The target is a cytoplasmic protein from Enterobacteriaceae.

Target sequence: MTMVIGQEDQKCCPACNSDATWQNRDTAWLIRCPMCETFLIRNSTIEILRSDVVYRTLAGDLLKQEGGCDYMLTRGRLANFAKTQLPKSKFQEYFPGDNYE

Starting minibinder: MSAFEIEVFERNIRKLKSPRDRRRFQRMANRFTRAKNNGEADAMLDAFDKAMDAVWKLIKAQQ

A model of the two together, with the target as the first chain:
């Protein structure tokens, strides 16, 4: 059995909305964005980003610092970064199941 | 998780300086590969993402 993964789609980056390329990698997308570099992301995390600009801003800032080849943007990494970016009350609003510290 | 994602995980493992950590996470990578080959990849997705995060945290700590 052989499976060729991914055709390239031209779609806006889920973090910064710049023109980007998306490659389907079965359970994740490989995103190439001029602002956020290359990263992997799952549909469930994309849904989080689409739900509120605060998540997108966090994601864009995080990817500028840590993104690149072989990086996966996960909800966990987003939450960890948010602890350093948001006051406690905002963190609890956007990550209600997570421990601020 | 796909074979591509497991390959990414293994490339990250190779960045770890500790041979003990590389062996530990390589065993996890082998379990993920078996799960994918057995059609159980979706059941392991959360564990895979946590493993990816754990390796990344160690990579950052080495800097």
């Amino acid at each position: 059995m052989t499976m060729v993964i991914g055709q390239e789609d031209q779609k806006c980056c889920p973090a910064c909305n710049s023109d980007a390329t998306w490659q389907n990698r079965d359970t994740a997308w490989l995103i190439r964005c001029p602002m956020c570099e290359t990263f992997l992301i799952r549909n469930s995390t994309i849904e989080i980003l689409r739900s509120d600009v605060v998540y997108r801003t966090l994601a864009g800032d995080l990817l500028k610092q840590e993104g690149g080849c072989d990086y996966m943007l996960t909800r966990g990494r987003l939450a960890n970064f948010a602890k350093t970016q948001l006051p406690k009350s905002k963190f609890q609003e956007y990550f209600p199941g997570d421990n601020y510290e | 998780m796909s074979a591509f994602e497991i390959e990414v995980f293994e490339r990250n493992i190779r960045k770890l300086k500790s041979p003990r950590d590389r062996r530990r996470f390589q065993r996890m990578a082998n379990r993920f590969t078996r799960a994918k080959n057995n059609g159980e990849a979706d059941a392991m997705l959360d564990a895979f993402d946590k493993a990816m995060d754990a390796v990344w945290k160690l990579i950052k700590a080495q800097q």

All structures and binding effects described here are computed, and none has been measured.

The first variant has glutamate in place of the binder's Asp49, and its predicted affinity is lower. Asp49, in helix 3, forms a salt bridge with the target's Arg42. Glutamate keeps the charge and adds one carbon, but the variant cannot be placed reliably on the target, so the cause is unclear.

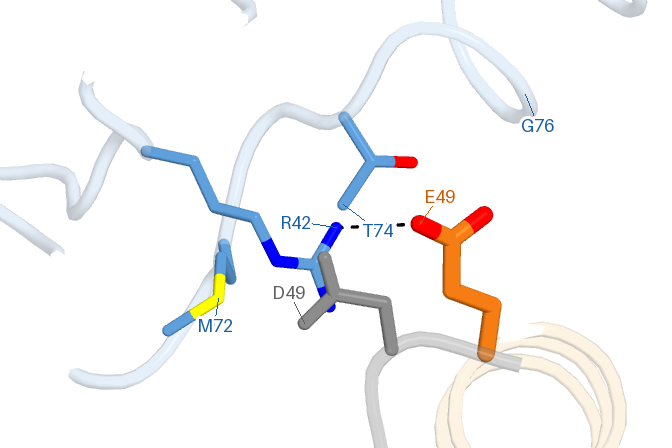
Glutamate replacing Asp49 near target Arg42 and Thr74, with the old side chain gray, the new one orange and target residues blue. Only one of the repeated predictions is pictured each time, with dashes for its possible hydrogen bonds; the text follows the consensus of the predictions, so the two can differ.

Tyrosine in place of the binder's Glu5 is predicted to be strongly deleterious. From helix 1, Glu5 hydrogen-bonds to the target's Thr27 and Ala28 backbone, pairs with Arg42 and lies against Met72. No dependable binding mode emerges, probably because a bulky neutral ring cannot take over the carboxylate's polar network.

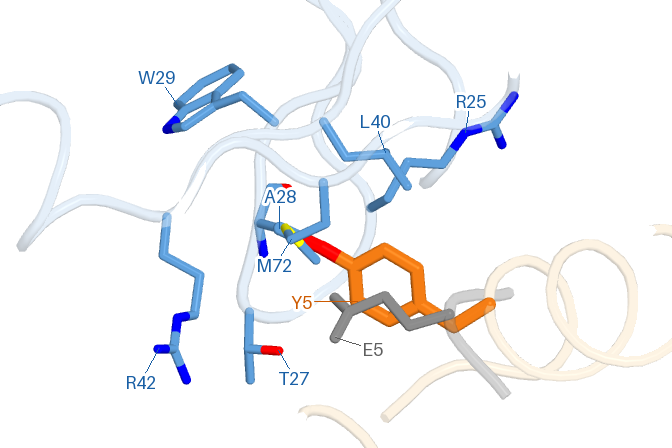
Tyrosine replacing Glu5, with target Thr27, Ala28, Arg42 and Met72.

With phenylalanine in place of Met1, valine in place of Glu5 and alanine in place of Lys60, the design is expected to be a much weaker binder. Its position on the target is uncertain. Met1 only grazes the target, but the other swaps remove the charges that pair with target Arg42 and Glu66, and either loss could contribute.

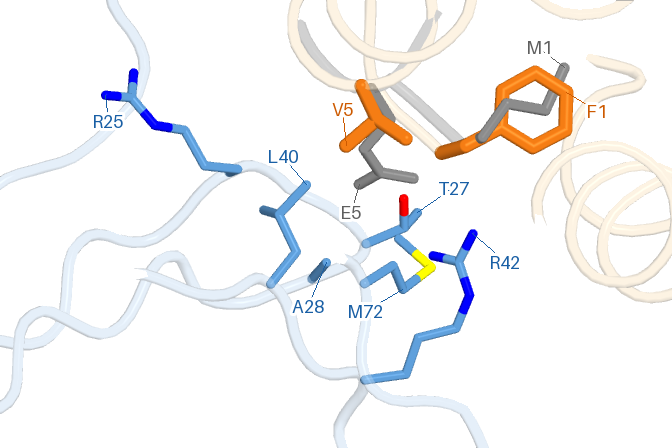
Valine replacing Glu5 and phenylalanine replacing Met1, overlaid on the earlier pose near target Thr27 and Arg42.

Aspartate in place of Asn12, arginine in place of Leu45 and glutamate in place of Asp53 are together predicted to impair binding severely. In the starting design, these residues meet the target's Asp70 backbone, Arg42, and Thr74 and Arg77, respectively. The variant has no trustworthy pose, though putting an acid near Asp70 and a base near Arg42 suggests charge repulsion.

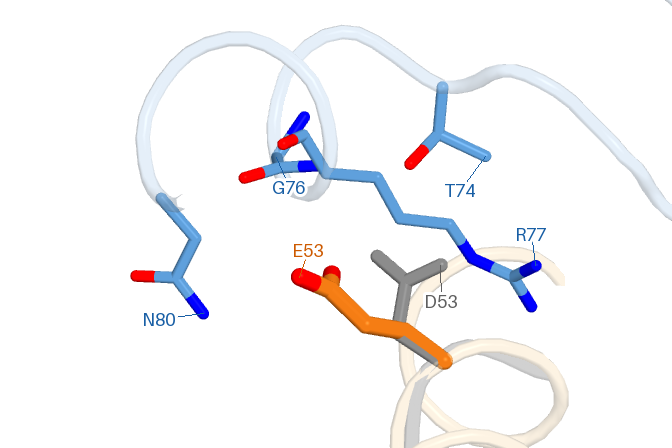
Glutamate replacing Asp53, overlaid on the earlier pose near target Thr74 and Arg77.

A variant with arginine in place of Asp49, leucine in place of Trp56 and alanine in place of Lys60 is far inferior by the score. It finds no convincing placement. The charge facing target Arg42 is reversed, the indole resting against target Glu66, Tyr71 and Arg77 is gone, and so is the lysine paired with Glu66. Any of these could be responsible.

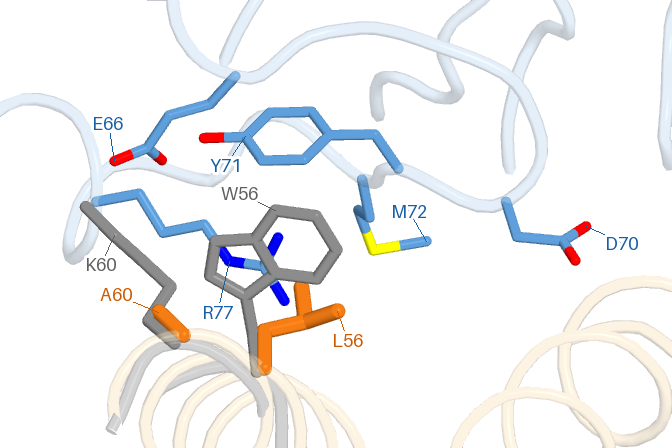
Leucine replacing Trp56 and alanine replacing Lys60, overlaid on the earlier pose near target Glu66, Tyr71 and Arg77.

Alanine in place of Leu45, glutamate in place of Asp49 and arginine in place of Lys50 are jointly predicted to be beneficial. Where Leu45 leaned on the target's Arg42, Ala45 makes a backbone hydrogen bond to it. Glu49 keeps the Arg42 salt bridge and also reaches target Thr74. Position 50 has no lasting contact either way, and binder Glu5 loses its bond to the target's Ala28 backbone. Since Glu49 alone scored lower, its effect evidently depends on its neighbors; perhaps the smaller alanine makes room around Arg42. All three swaps are carried forward.

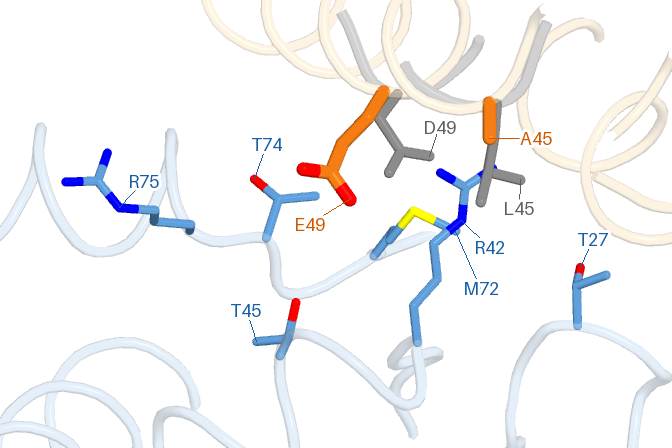
Glutamate replacing Asp49 and alanine replacing Leu45, with target Arg42 and Thr74.

With tyrosine in place of Lys36, glutamate in place of Ala47 and serine in place of Met52, predicted affinity is higher again. Ser52 gives up methionine's contact with target Met72, keeps the backbone hydrogen bond to target Arg77 and adds another through its hydroxyl. Tyr36, in helix 2, just brushes target Asp26, while position 47 stays clear of the target. Elsewhere, binder Asp53 settles against Arg77, and Glu5, Arg11 and Trp56 each lose some packing. No swap can be credited alone, and all three join the best design so far.

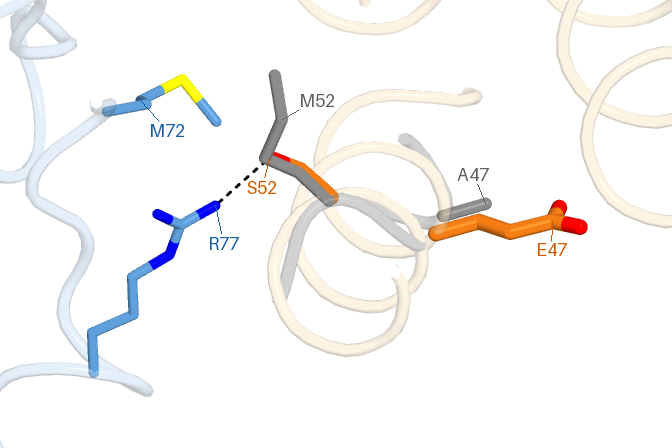
Serine replacing Met52 and glutamate replacing Ala47, with target Met72 and Arg77.

Leucine in place of Phe48, glutamine in place of Glu49 and arginine in place of Lys60 give a variant expected to bind far more weakly. The original residues touch the target's Met72, Arg42 and Thr74, and Glu66, respectively. The new pose is unreliable, but glutamine cannot form the salt bridge with Arg42, which is one plausible cause.

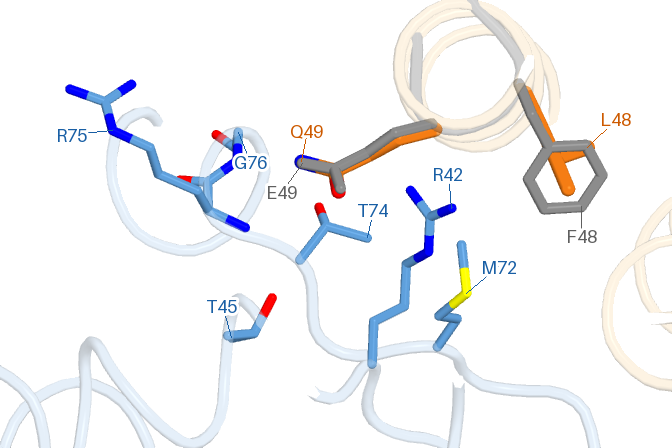
Glutamine replacing Glu49 and leucine replacing Phe48, overlaid on the earlier pose near target Arg42, Met72 and Thr74.

Aspartate in place of Glu49, on its own, is predicted to be strongly deleterious. The salt bridge with target Arg42 survives, but the contact with target Thr74 does not, and the binder shifts. Its Val8 gains contact with target Leu40, while its Met1 and Ser2 lose contacts along target Arg25, Asp26 and Thr27. In this background, the shorter acid may reach Arg42 only by displacing the binder.

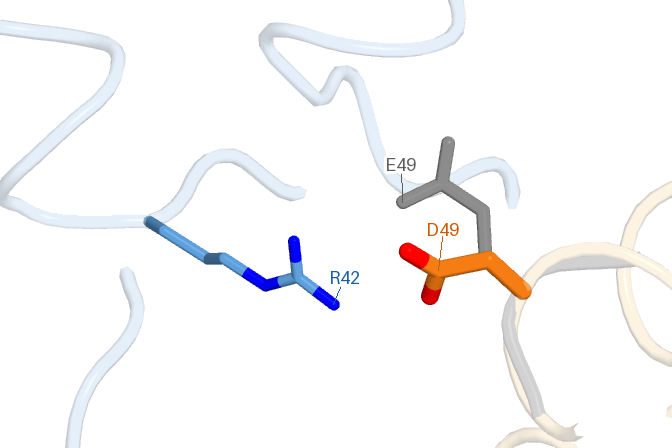
Aspartate replacing Glu49 beside target Arg42, with the old binder overlaid on the new pose.

Predicted affinity is much lower with valine in place of Arg11, glycine in place of Asn12 and glutamate in place of Asp53. The first two swaps remove a salt bridge to the target's Asp70 and a hydrogen bond to its backbone, and glycine may also loosen helix 1. The third lengthens the acid facing target Thr74 and Arg77. With no credible pose, these effects cannot be separated.

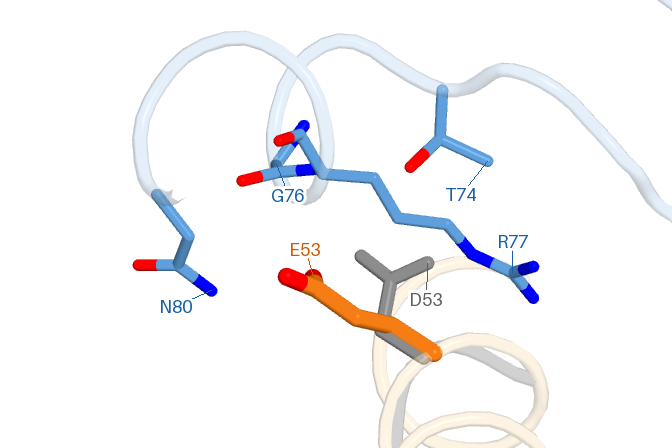
Glutamate replacing Asp53, overlaid on the earlier pose beside target Thr74, Gly76 and Arg77.

Leucine in place of Phe48, now alone, is predicted to improve binding. The phenyl ring lay against target Met72, whereas leucine only skims target Arg42. Binder Glu5 gains packing with Arg42 and Val8 with target Leu40, although Ser52 loses its side-chain bond to target Arg77. The smaller residue may let helix 1 seat better. This swap is kept, and it suggests that the earlier drop with Leu48 involved Gln49 or Arg60.

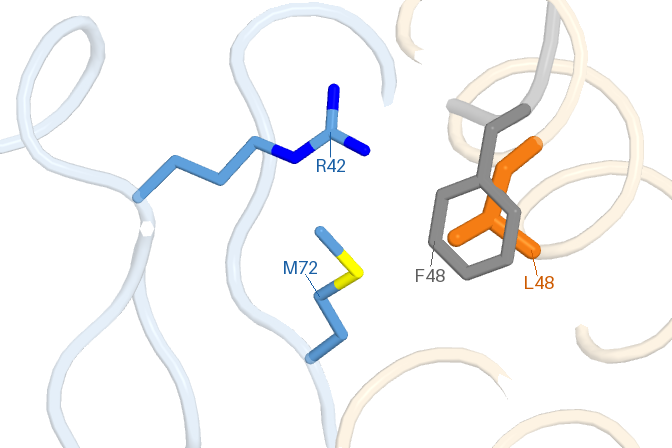
Leucine replacing Phe48, with target Arg42 and Met72.

Tried on this new background, aspartate in place of Glu49 is again far inferior by the score. It still pairs with target Arg42, but leaves target Thr74, and the binder moves. Binder Ser2 trades its hydrogen bonds with the backbone of target Arg25 and through its own backbone to Thr27 for a different bond to Thr27. Glu5 exchanges contact with target Ala28 for Met72. Charge alone appears insufficient at position 49.

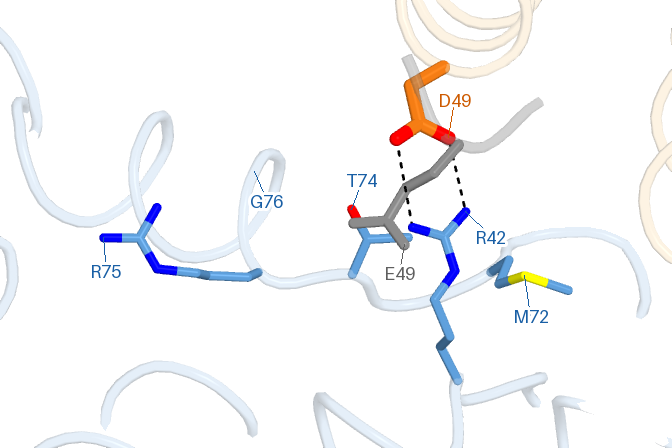
Aspartate replacing Glu49, with target Arg42, Met72 and Thr74.

Histidine in place of Met1, asparagine in place of Val8 and glutamate in place of Asp53 are predicted to impair binding greatly. Met1 bonds to target Thr27 through its backbone, while Val8 offers target Leu40 a nonpolar surface that asparagine would mimic poorly. The binding mode is unresolved. Glu53 recurs in low-scoring variants, but has never been isolated.

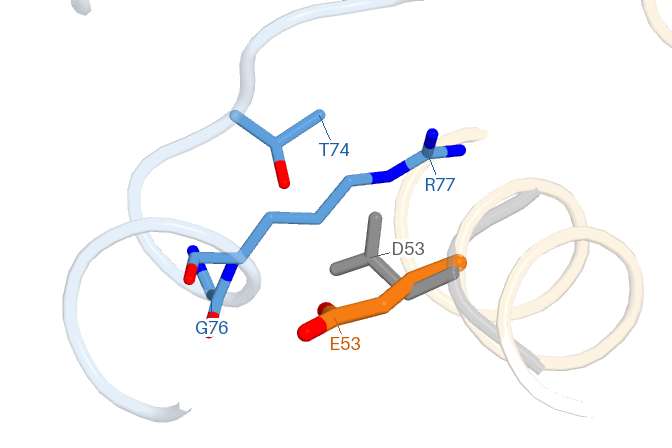
Glutamate replacing Asp53, overlaid on the earlier pose next to target Thr74 and Arg77.

A variant with glutamine in place of Met1, isoleucine in place of Arg24 and aspartate in place of Glu49 is expected to be a much weaker binder. It cannot be positioned with confidence. Binder Arg24 has no persistent target contact, and Met1 uses its backbone. Shortening Glu49, which spans target Arg42 and Thr74, could suffice to explain the drop, given its effect alone.

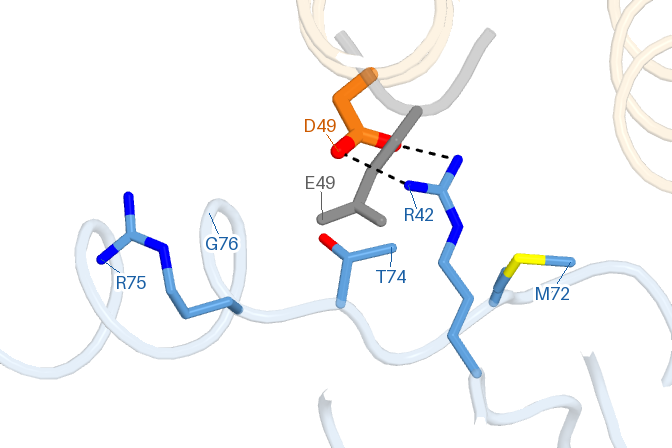
Aspartate replacing Glu49, with target Arg42, Thr74 and Arg75.

Isoleucine in place of Val8 is predicted to be neutral. Both branched, nonpolar side chains rest against the target's Leu40 and Asp70, so the extra carbon seems to fit without adding much. Valine stays in the best design so far.

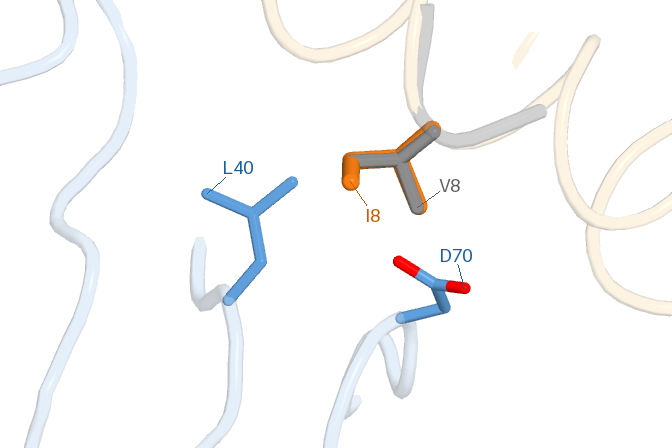
Isoleucine replacing Val8, with target Leu40 and Asp70.

With isoleucine in place of Met1 and tyrosine in place of both Leu48 and Ser52, predicted affinity falls sharply. No clear pose is found. Leu48 sits at the edge of target Arg42, and the Ser52 backbone bonds to target Arg77. Two large rings a helical turn apart may crowd this surface.

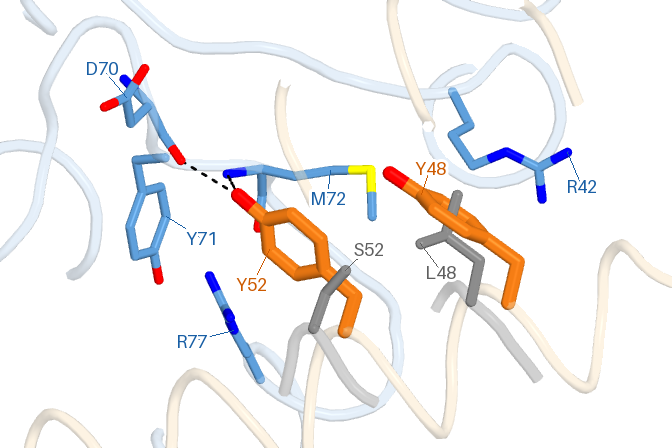
Tyrosines replacing Leu48 and Ser52, with target Arg42, Met72 and Arg77.

Leucine in place of Met1, glutamine in place of Asn12 and aspartate in place of Glu49 make the design far inferior by the score. Its placement is again doubtful. Glutamine's extra length could disturb the hydrogen bond to the target's Asp70 backbone, but Asp49 is a likelier cause, since it scores poorly by itself.

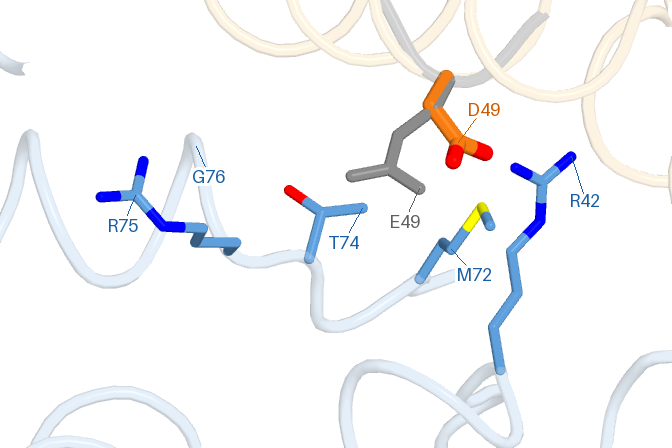
Aspartate replacing Glu49, overlaid on the earlier pose near target Arg42 and Thr74.

Tyrosine in place of Phe4, phenylalanine in place of Ala45 and tyrosine in place of Leu48 are predicted to be highly deleterious together. Tyr4 retains contact with target Arg25 and Leu40, and Tyr48, like leucine, hardly meets target Arg42. Phe45 leans on Arg42 but loses the backbone hydrogen bond. Binder Trp56 gains contacts with target Glu66 and Gly68, while Ser2 and Glu5 lose contacts with target Arg25, Thr27 and Ala28. Added bulk near Arg42 may pry the binder's N-terminal end away.

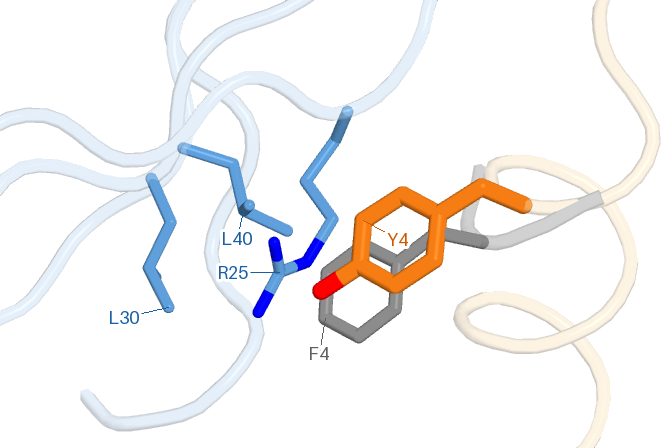
Tyrosine replacing Phe4, with target Arg25, Leu30 and Leu40.

With tyrosine in place of Phe4, glutamate in place of Asp46 and threonine in place of Glu49, the variant is expected to bind much more weakly. Tyr4 again keeps phenylalanine's contacts, and Glu46 drops a marginal one with target Arg42. Thr49 still touches target Thr74, but offers Arg42 a hydrogen bond instead of a salt bridge. Binder Trp56 also loses its hydrogen bond to target Glu66. The missing charge is a plausible cause, though the tyrosine may contribute.

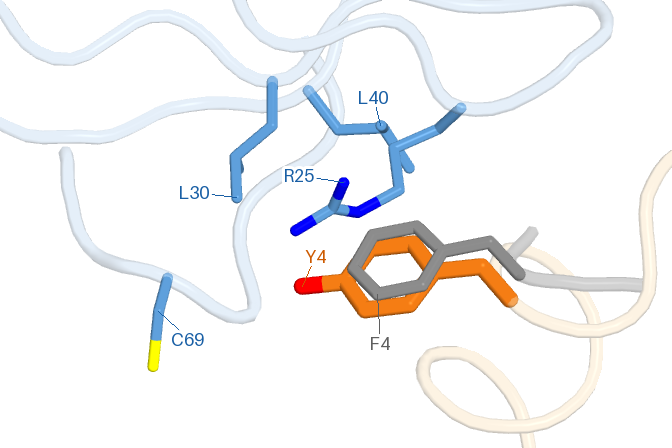
Tyrosine replacing Phe4, with target Arg25, Leu40 and Cys69.

The best design overall is the variant that introduced Leu48 alone. It differs from the start by Tyr36, Ala45, Glu47, Leu48, Glu49, Arg50 and Ser52, has a confidently modelled interface, and is predicted to bind far better.

Final sequence: MSAFEIEVFERNIRKLKSPRDRRRFQRMANRFTRAYNNGEADAMADELERASDAVWKLIKAQQ

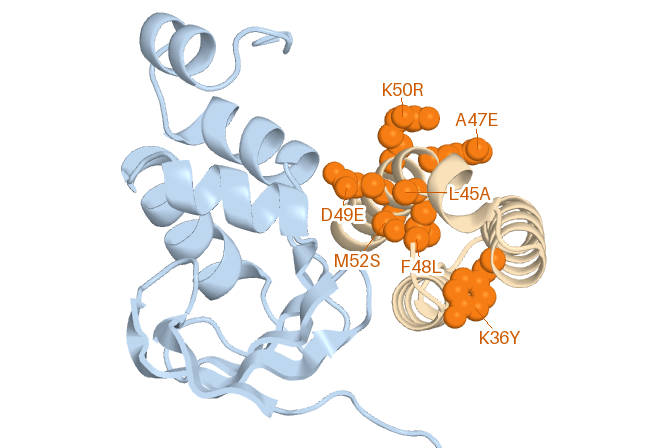
The final complex, with the target pale blue, the binder pale orange and side chains that differ from the start as orange spheres.

The predictions favor a binder that answers this target's exposed charges. Target Arg42 takes acids from binder positions 5 and 49. Once Ala45 and Arg50 are present, glutamate is preferred at 49, where it also reaches target Thr74. Binder Asp53 engages target Thr74 and Arg77, Arg11 and Lys15 pair with target Asp70 while Asn12 bonds to its backbone, and Lys60 pairs with target Glu66.

Nonpolar contact comes from binder Phe4 against target Arg25 and Leu40, valine or isoleucine at position 8 against Leu40, and Trp56 against Glu66, Tyr71 and Arg77. Binder Met1 and Ser2 hold the target's Arg25 to Thr27 stretch, largely through backbone hydrogen bonds.

The higher-scoring designs use smaller side chains at binder positions 45, 48 and 52, though only Leu48 was tested alone. The predictions argue against tyrosine at position 5 and against shortening Glu49 in the improved designs. On weaker evidence from combined swaps, they also disfavor aromatic bulk at 45, 48 and 52, neutralizing or reversing the paired charges, and lengthening Asp53.